# Mutating a nanobody against a Prolixibacteraceae Nif11-like peptide

The starting design is a 118-residue nanobody that sits against a mostly helical site on a putative ribosomally synthesized peptide with a Nif11-like leader, from Prolixibacteraceae.

Target (possibly a single domain): MAINDAMKFIRESQKDYELRKQVNQCTPDDLFEKLKALGYEFDQSEFEESINMMHVKCQFEEQANQLMQTDMWFKMLLS

Starting nanobody: QVQLVETGGGLVQAGGSLRLSCATSGFTLRLYISGWYRQAPGKERELVASIVAKDYTNYADSVKGRFTISRDNAKNTISLEMNSLKPDDTAVYYCNIRQPFELGLNNWGQGTQVTVSS

Computed backbone of the complex, before any changes:
């Protein structure tokens, strides 16, 4: 499920340095295909929606900061 | 070895323009938050502009509409186009890079002086 996969990726990438390291090797053109091969099927709009949904639910500044870092990181991956 | 080298500073009259350039090496520029900061004598270093990616930029209120940050990942260059310069823009300008998630990597250039005369 696209939104569920995006939210799973967001949570796991915050905790997993090796996952981030693998994803950093992607080019913008092959990013979503390689994410799918890693078990995460979603598109850019579903990622953005997931960030927004999770941000609304943040109760602590640290949660919001980590989400902002993940969002910035994903924007870099697409650039 | 991470390197950041600023160029383009100098003396300019109020209302003039300058373009600062930061040459980078030793890392994949695309994967860093890039920024320009400035420090005037007796003041704290302050953010001027930052760029995460094309169309994802942030500016200090005092420079909004006058300054433009850009980045060329292929040329490993971070640029700051400064227009309508004011004496209050006088400062040493530093380029900066940092990574998301990891607070420890935070690299600065040596700085370049910008002086705006009235």
């Amino acid at each position: 499920m696209a939104i569920n996969d995006a939210m799973k990726f967001i949570r796991e990438s915050q905790k997993d340095y090796e996952l981030r390291k693998q994803v950093n090797q992607c080019t913008p053109d092959d990013l979503f295909e390689k994410l799918k091969a890693l078990g995460y099927e979603f598109d850019q709009s579903e990622f953005e929606e997931s960030i927004n949904m999770m941000h609304v639910k943040c109760q602590f500044e640290e949660q919001a900061n980590q989400l902002m870092q993940t969002d910035m990181w994903f924007k870099m991956l697409l650039s | 070895q991470v390197q950041l080298v600023e160029t383009g500073g100098g003396l300019v009259q109020a209302g003039g323009s300058l373009r600062l350039s930061c040459a980078t090496s030793g890392f994949t520029l695309r994967l860093y938050i890039s920024g320009w900061y400035r420090q005037a004598p007796g003041k704290e270093r302050e953010l001027v502009a930052s760029i995460v990616a094309k169309d994802y930029t942030n500016y200090a209120d005092s420079v909004k509409g006058r300054f433009t940050i850009s980045r060329d990942n292929a040329k490993n260059t971070i640029s700051l186009e400064m227009n309508s310069l004011k004496p209050d823009d006088t400062a040493v300008y530093y380029c900066n890079i940092r990574q998301p998630f990891e607070l420890g990597l935070n690299n600065w250039g040596q700085g370049t002086q910008v002086t705006v005369s009235s």

Numbering is sequential along each chain, with no antibody scheme. All structures and binding outcomes here are computed, not measured.

In CDR1, R30 hydrogen-bonds to the backbone of target C26, M76 and L77, while L31 meets N24. Binder I33 and V52 (CDR2) rest on target M72 and M76, and Y56 lies against K75. In CDR3, P100 and F101 cover target Q69, W73 and nearby residues.

Below, mutated residues are the binder's and their contacts are the target's. Each design is built on the current lead and compared with it.

## F101Q+E102V

F101 contacts Q14, R20, Q69, T70 and W73, with a backbone hydrogen bond to Q69. E102 grazes Y17 and R20. By the model's reckoning, this variant is a weaker binder than the start. It has no reliable placement, but a polar glutamine may cover W73 poorly, and valine removes a negative charge near R20.

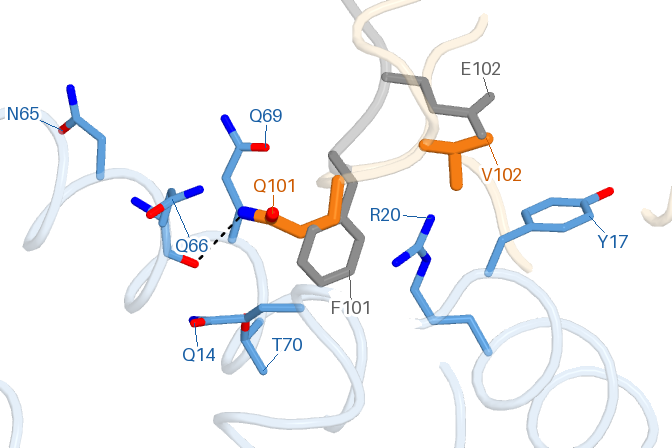
F101Q+E102V near target Y17, R20 and Q69, with old side chains gray, new ones orange and target residues blue. Each close-up shows one of several predicted models, with close polar atoms joined by dashes; the discussion ignores those that don't recur across predictions.

## Y32D+Y56F

Y32 brushes M76, and Y56 lies along K75. Predicted binding moves downward. The pose is uncertain, so the cost could come from the new charge near M76 or the missing hydroxyl at 56.

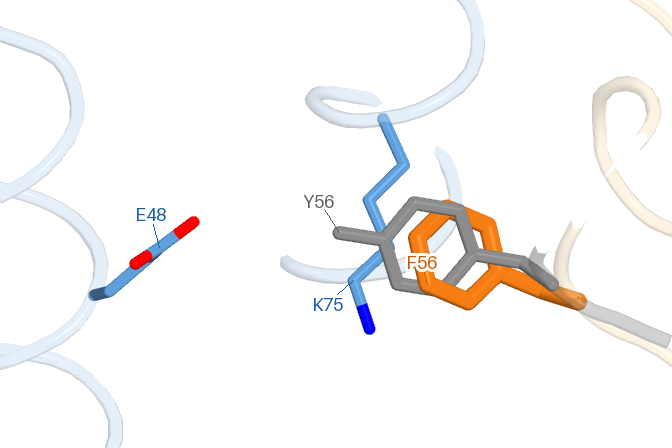
Y56F with target E48 and K75.

## Y56S+R98Y

Y56 rests on K75, while R98 in CDR3 has no consistent partner. The modelled hold on the target is weaker, with no dependable pose. Serine may be too short to cover the lysine's hydrocarbon stem.

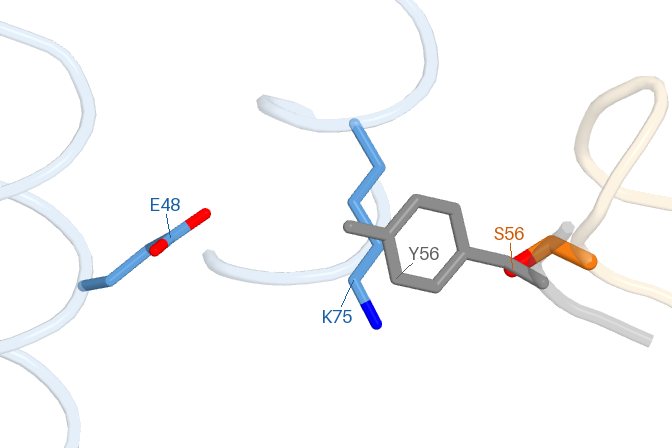
Y56S beside target E48 and K75.

## L31V+P100H

L31 touches N24, and P100 sits against Q69, W73 and M76. The pair seems to hurt predicted binding. The geometry is unresolved, though valine shortens the reach toward N24 and histidine gives up proline's backbone constraint.

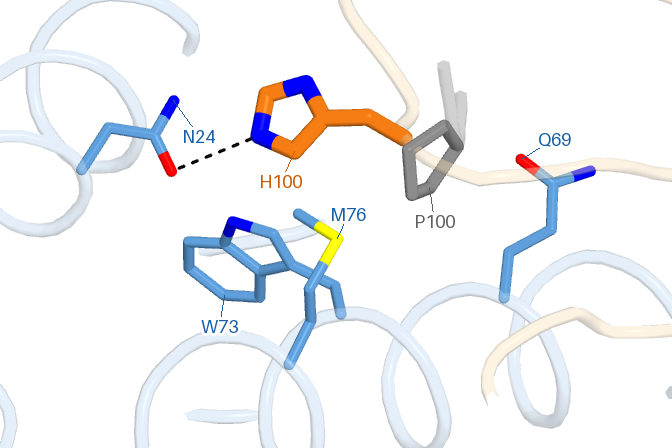
P100H among target Q69, W73 and M76.

## Q99S+P100S

Q99 only skims Q69, next to P100's patch of Q69, W73 and M76. All told, the variant is expected to bind more weakly. The model cannot place it firmly, and adjacent serines may leave CDR3 too flexible and polar.

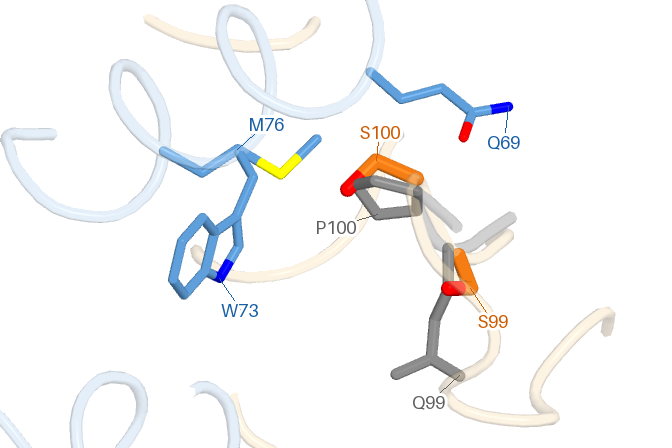
Q99S+P100S with target Q69, W73 and M76.

## Y56R+P100T

These mutations replace the ring against K75 and the proline against Q69, W73 and M76. The model rates the variant a weaker binder and finds no clear pose. Arginine could repel K75, and threonine could loosen the loop.

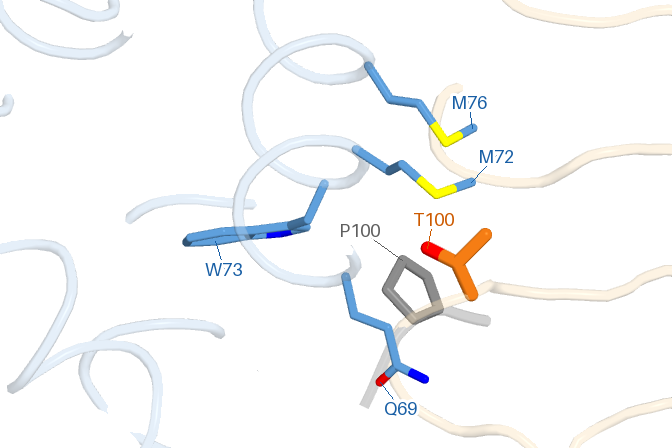
P100T near target Q69, M72, W73 and M76.

## V52Y+F101M

V52 touches M72 and M76, while F101 spans Q14, R20, Q69, T70 and W73. Per the model, binding moves sharply upward, and this design replaces the start as the current lead.

Y52 keeps both methionines and also reaches K75. M101 retains the phenylalanine's partners and backbone hydrogen bond, and binder L31 picks up M76. The tyrosine plausibly covers more nonpolar surface, while flexible methionine may fit its site more comfortably. Neither mutation can be credited alone.

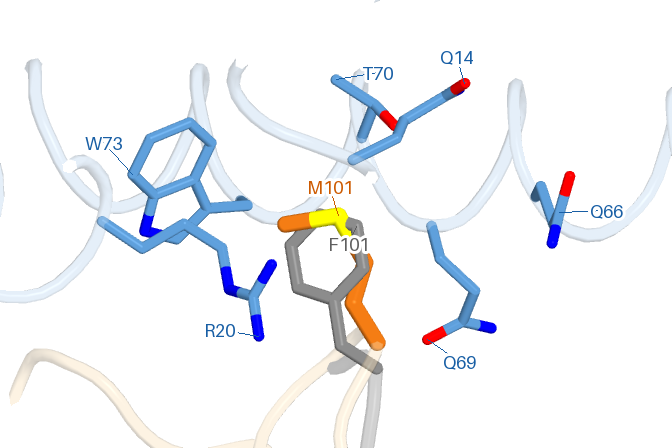
F101M amid target Q14, R20, Q69, T70 and W73.

## L31D+Y32D

L31 now contacts N24 and M76, and Y32 just reaches M76. The predicted grip is far weaker, with no trustworthy pose. Carboxylates are costly to strip of water, so they probably suit this greasy methionine poorly.

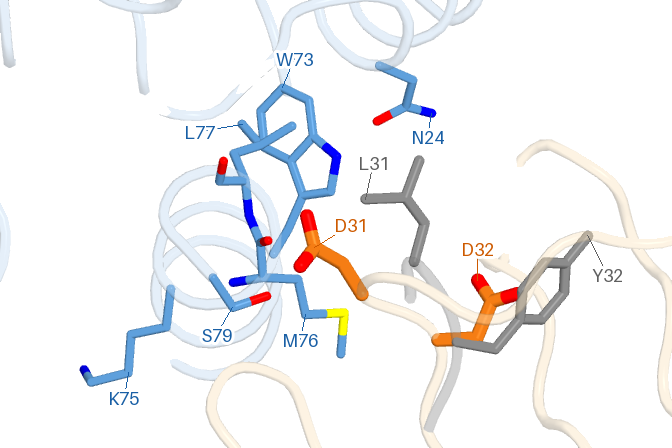
L31D+Y32D overlaid on the earlier design's pose, near target N24, M76 and L77.

## I33V+L103P

I33 rests on M72 and M76, while L103 in CDR3 makes no lasting contact. Together the mutations seem to help modelled binding, and both carry forward.

V33 keeps the same partners, and P103 stays off the target. Elsewhere, binder L31 gains L77 and A53 gains M76. The smaller valine may let neighbors settle closer, or proline may steady CDR3.

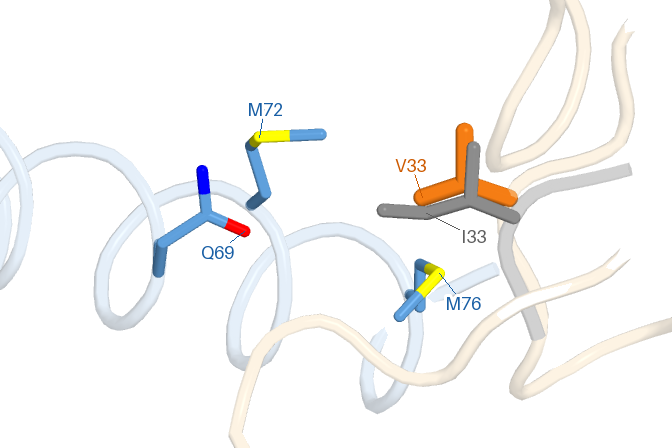
I33V with target Q69, M72 and M76.

## Y32F+Y56G

Y32 is marginal against M76, and Y56 covers K75. Overall, the variant is predicted to bind much more weakly. F32 still grazes M76, but G56 loses K75 and binder A53 leaves M76. Removing the ring at 56 is the likelier cause, although it is not isolated.

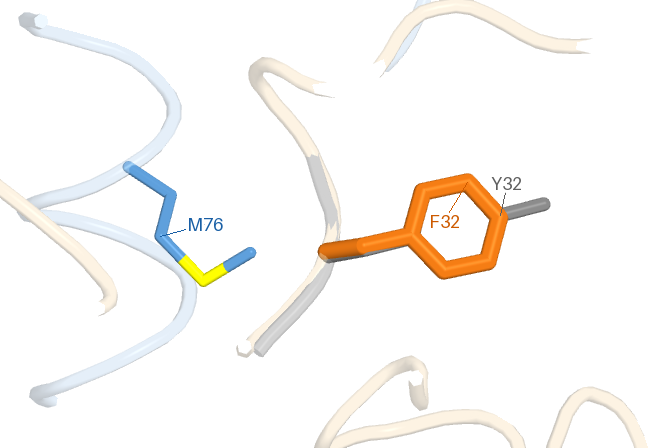
Y32F beside target M76.

## L31M+P100M

In the current lead, L31 contacts N24, M76 and L77, and P100 contacts Q69, M72 and M76. By the model's estimate, the variant is a weaker binder.

M100 keeps proline's partners, but M31 drops N24. Binder A53 loses M76, and R98 loses a hydrogen bond it had acquired with Q69. Nonpolar character alone appears insufficient, so shape or rigidity may matter.

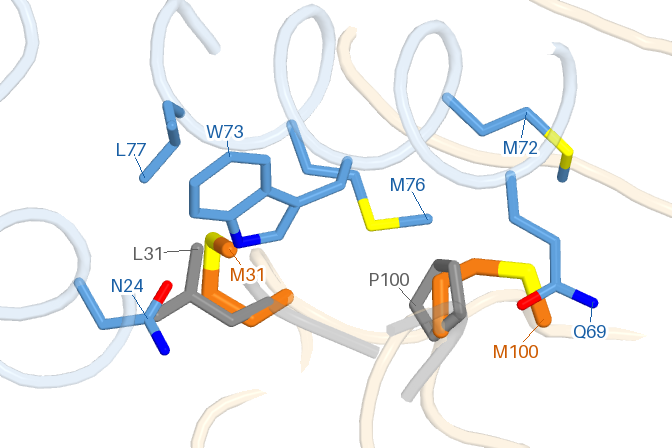
L31M+P100M with target N24, Q69, M76 and L77.

## R98Y+L105E

R98 hydrogen-bonds to Q69, and L105 in CDR3 has no regular partner. Computed binding moves upward, making this the current lead.

Y98 gives up the hydrogen bond and only brushes M72, E105 stays clear, and binder A53 loses M76. These contacts do not explain the gain. R98Y fared worse alongside Y56S in the starting design, so its partner mutation or background evidently matters.

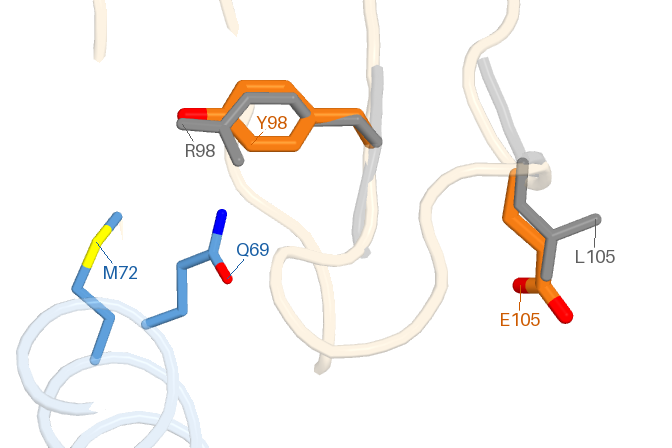
R98Y+L105E with target Q69 and M72.

## V33F+Y52R

V33 touches M76, and Y52 covers M72, K75 and M76. The expected hold is much weaker, and the placement is unreliable. Phenylalanine may crowd the methionines, while arginine brings positive charge toward K75.

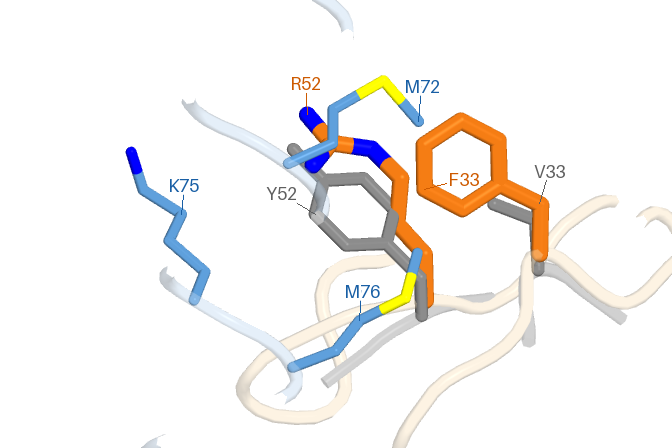
V33F+Y52R laid onto the earlier design's pose, by target M72, K75 and M76.

## L31Y+P100L

In this lead, L31 meets N24, and P100 meets Q69 and M76. The pair seems to hurt predicted binding badly.

L100 adds M72 and W73, and binder A53 regains M76, but CDR1 suffers. Y31 merely skims M76, V33 loses it, and R30 loses both its hydrogen bond to M76 and its contact with S79. The added bulk may lever CDR1 away, outweighing the new contacts.

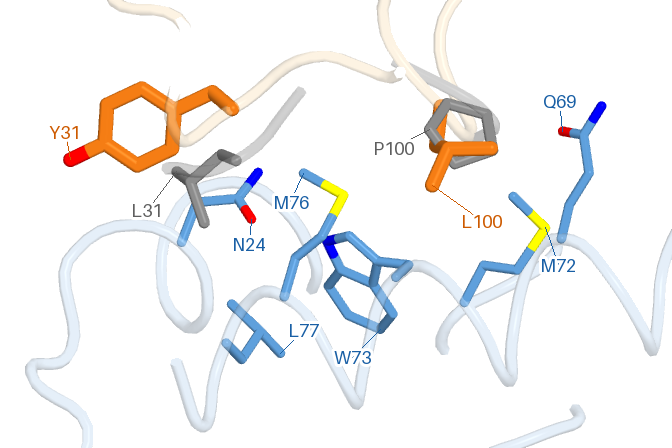
L31Y+P100L among target N24, Q69, M72, W73 and M76.

## Y98L+P100R

Y98 lightly touches M72, and P100 sits on Q69 and M76. On balance, the variant is modelled to bind far more weakly. No pose stands out, but a long, charged arginine seems ill suited to proline's compact site.

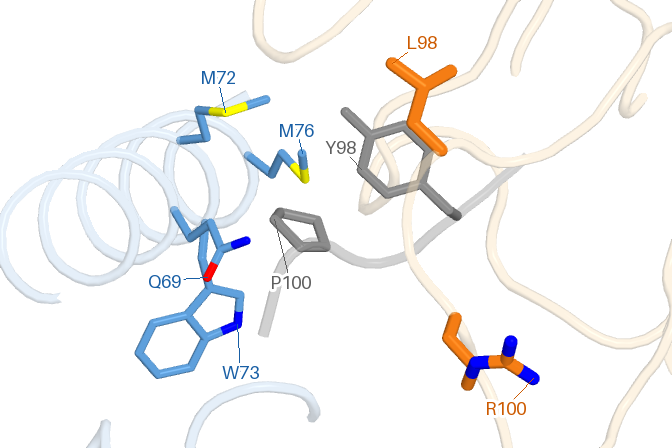
Y98L+P100R superimposed on the earlier design's pose, near target Q69, M72 and M76.

## R30N+Y98V

R30 hydrogen-bonds to the backbone of C26, M76 and L77 and leans on S79, while Y98 grazes M72. The model judges this a much weaker binder and cannot position it with confidence. Asparagine is probably too short to bridge those backbone groups, though Y98V may contribute.

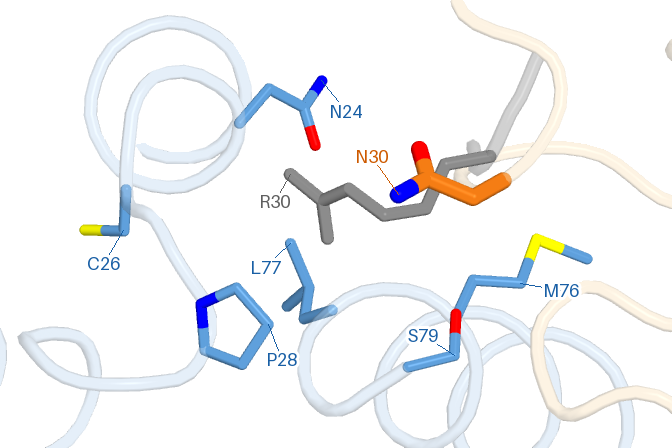
R30N placed on the earlier design's pose, with target C26, M76, L77 and S79.

## Q99D+P100D

Q99 now brushes W73 and M76, and P100 contacts Q69 and M76. Predicted binding falls steeply. The pose is doubtful, but this largely nonpolar patch likely offers little to offset buried negative charges.

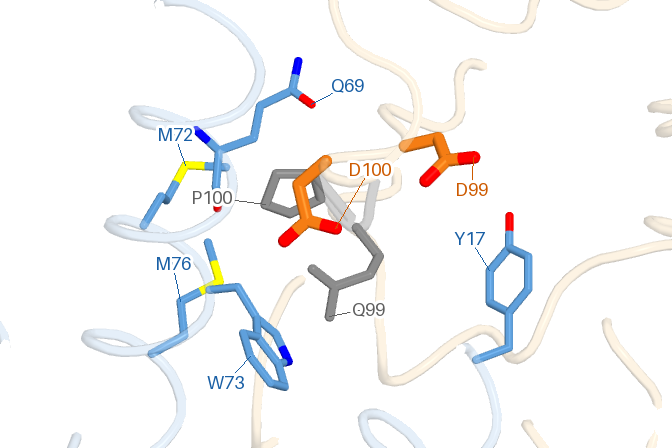
Q99D+P100D near target Q69, W73 and M76.

## L31S+P100F

L31 rests on N24, and P100 on Q69 and M76. The computed hold is far weaker, with no settled pose. Serine may give up useful surface, and phenylalanine may be too large for proline's place.

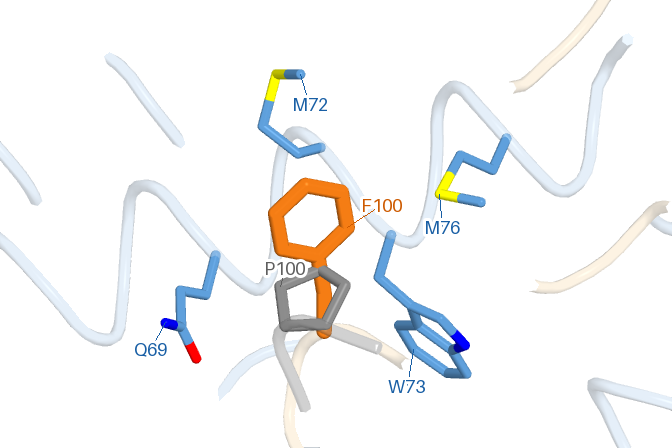
P100F with target Q69, M72, W73 and M76.

## What the target wants from a binder

The best design overall carries I33V+V52Y+R98Y+F101M+L103P+L105E. It has a confidently modelled interface and is predicted to bind far better than the start.

Final nanobody: QVQLVETGGGLVQAGGSLRLSCATSGFTLRLYVSGWYRQAPGKERELVASIYAKDYTNYADSVKGRFTISRDNAKNTISLEMNSLKPDDTAVYYCNIYQPMEPGENNWGQGTQVTVSS

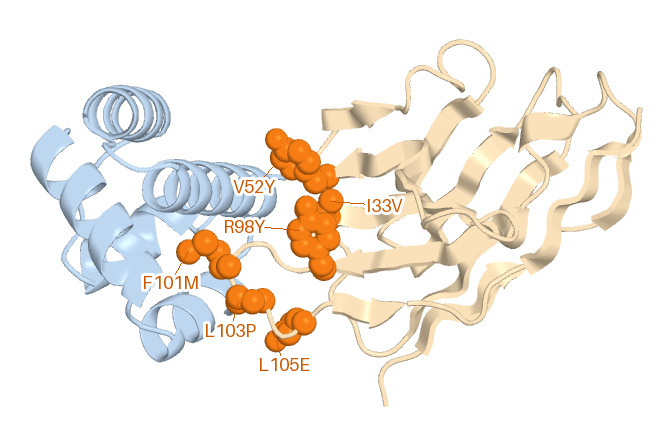
The final complex, with the target pale blue, the binder pale orange and side chains that differ from the start as orange spheres.

The predictions favor close nonpolar coverage of target M72, M76 and the stem of K75. That means a small hydrophobic residue at binder 33 and tyrosines at 52 and 56, with A53 also meeting K75. In CDR1, they favor the long hydrogen-bond donor R30 against the target backbone, and L31 against target N24.

In CDR3, they favor compact, rigid P100 against target Q69 and M76, followed by a sizeable nonpolar residue such as M101 among target Q14, R20, Q69, T70 and W73. Binder E102 finishes against target Y17 with a salt bridge to R20, which suggests keeping it acidic. Y98, P103 and E105 come with predicted gains despite little or no contact.

The predictions argue against acidic residues at binder 31, 32, 99 and 100, arginine near target K75, and extra bulk at 33. Every design replacing L31, Y56 or P100 ranks lower. Since all mutations come in pairs, each single-position preference remains an inference.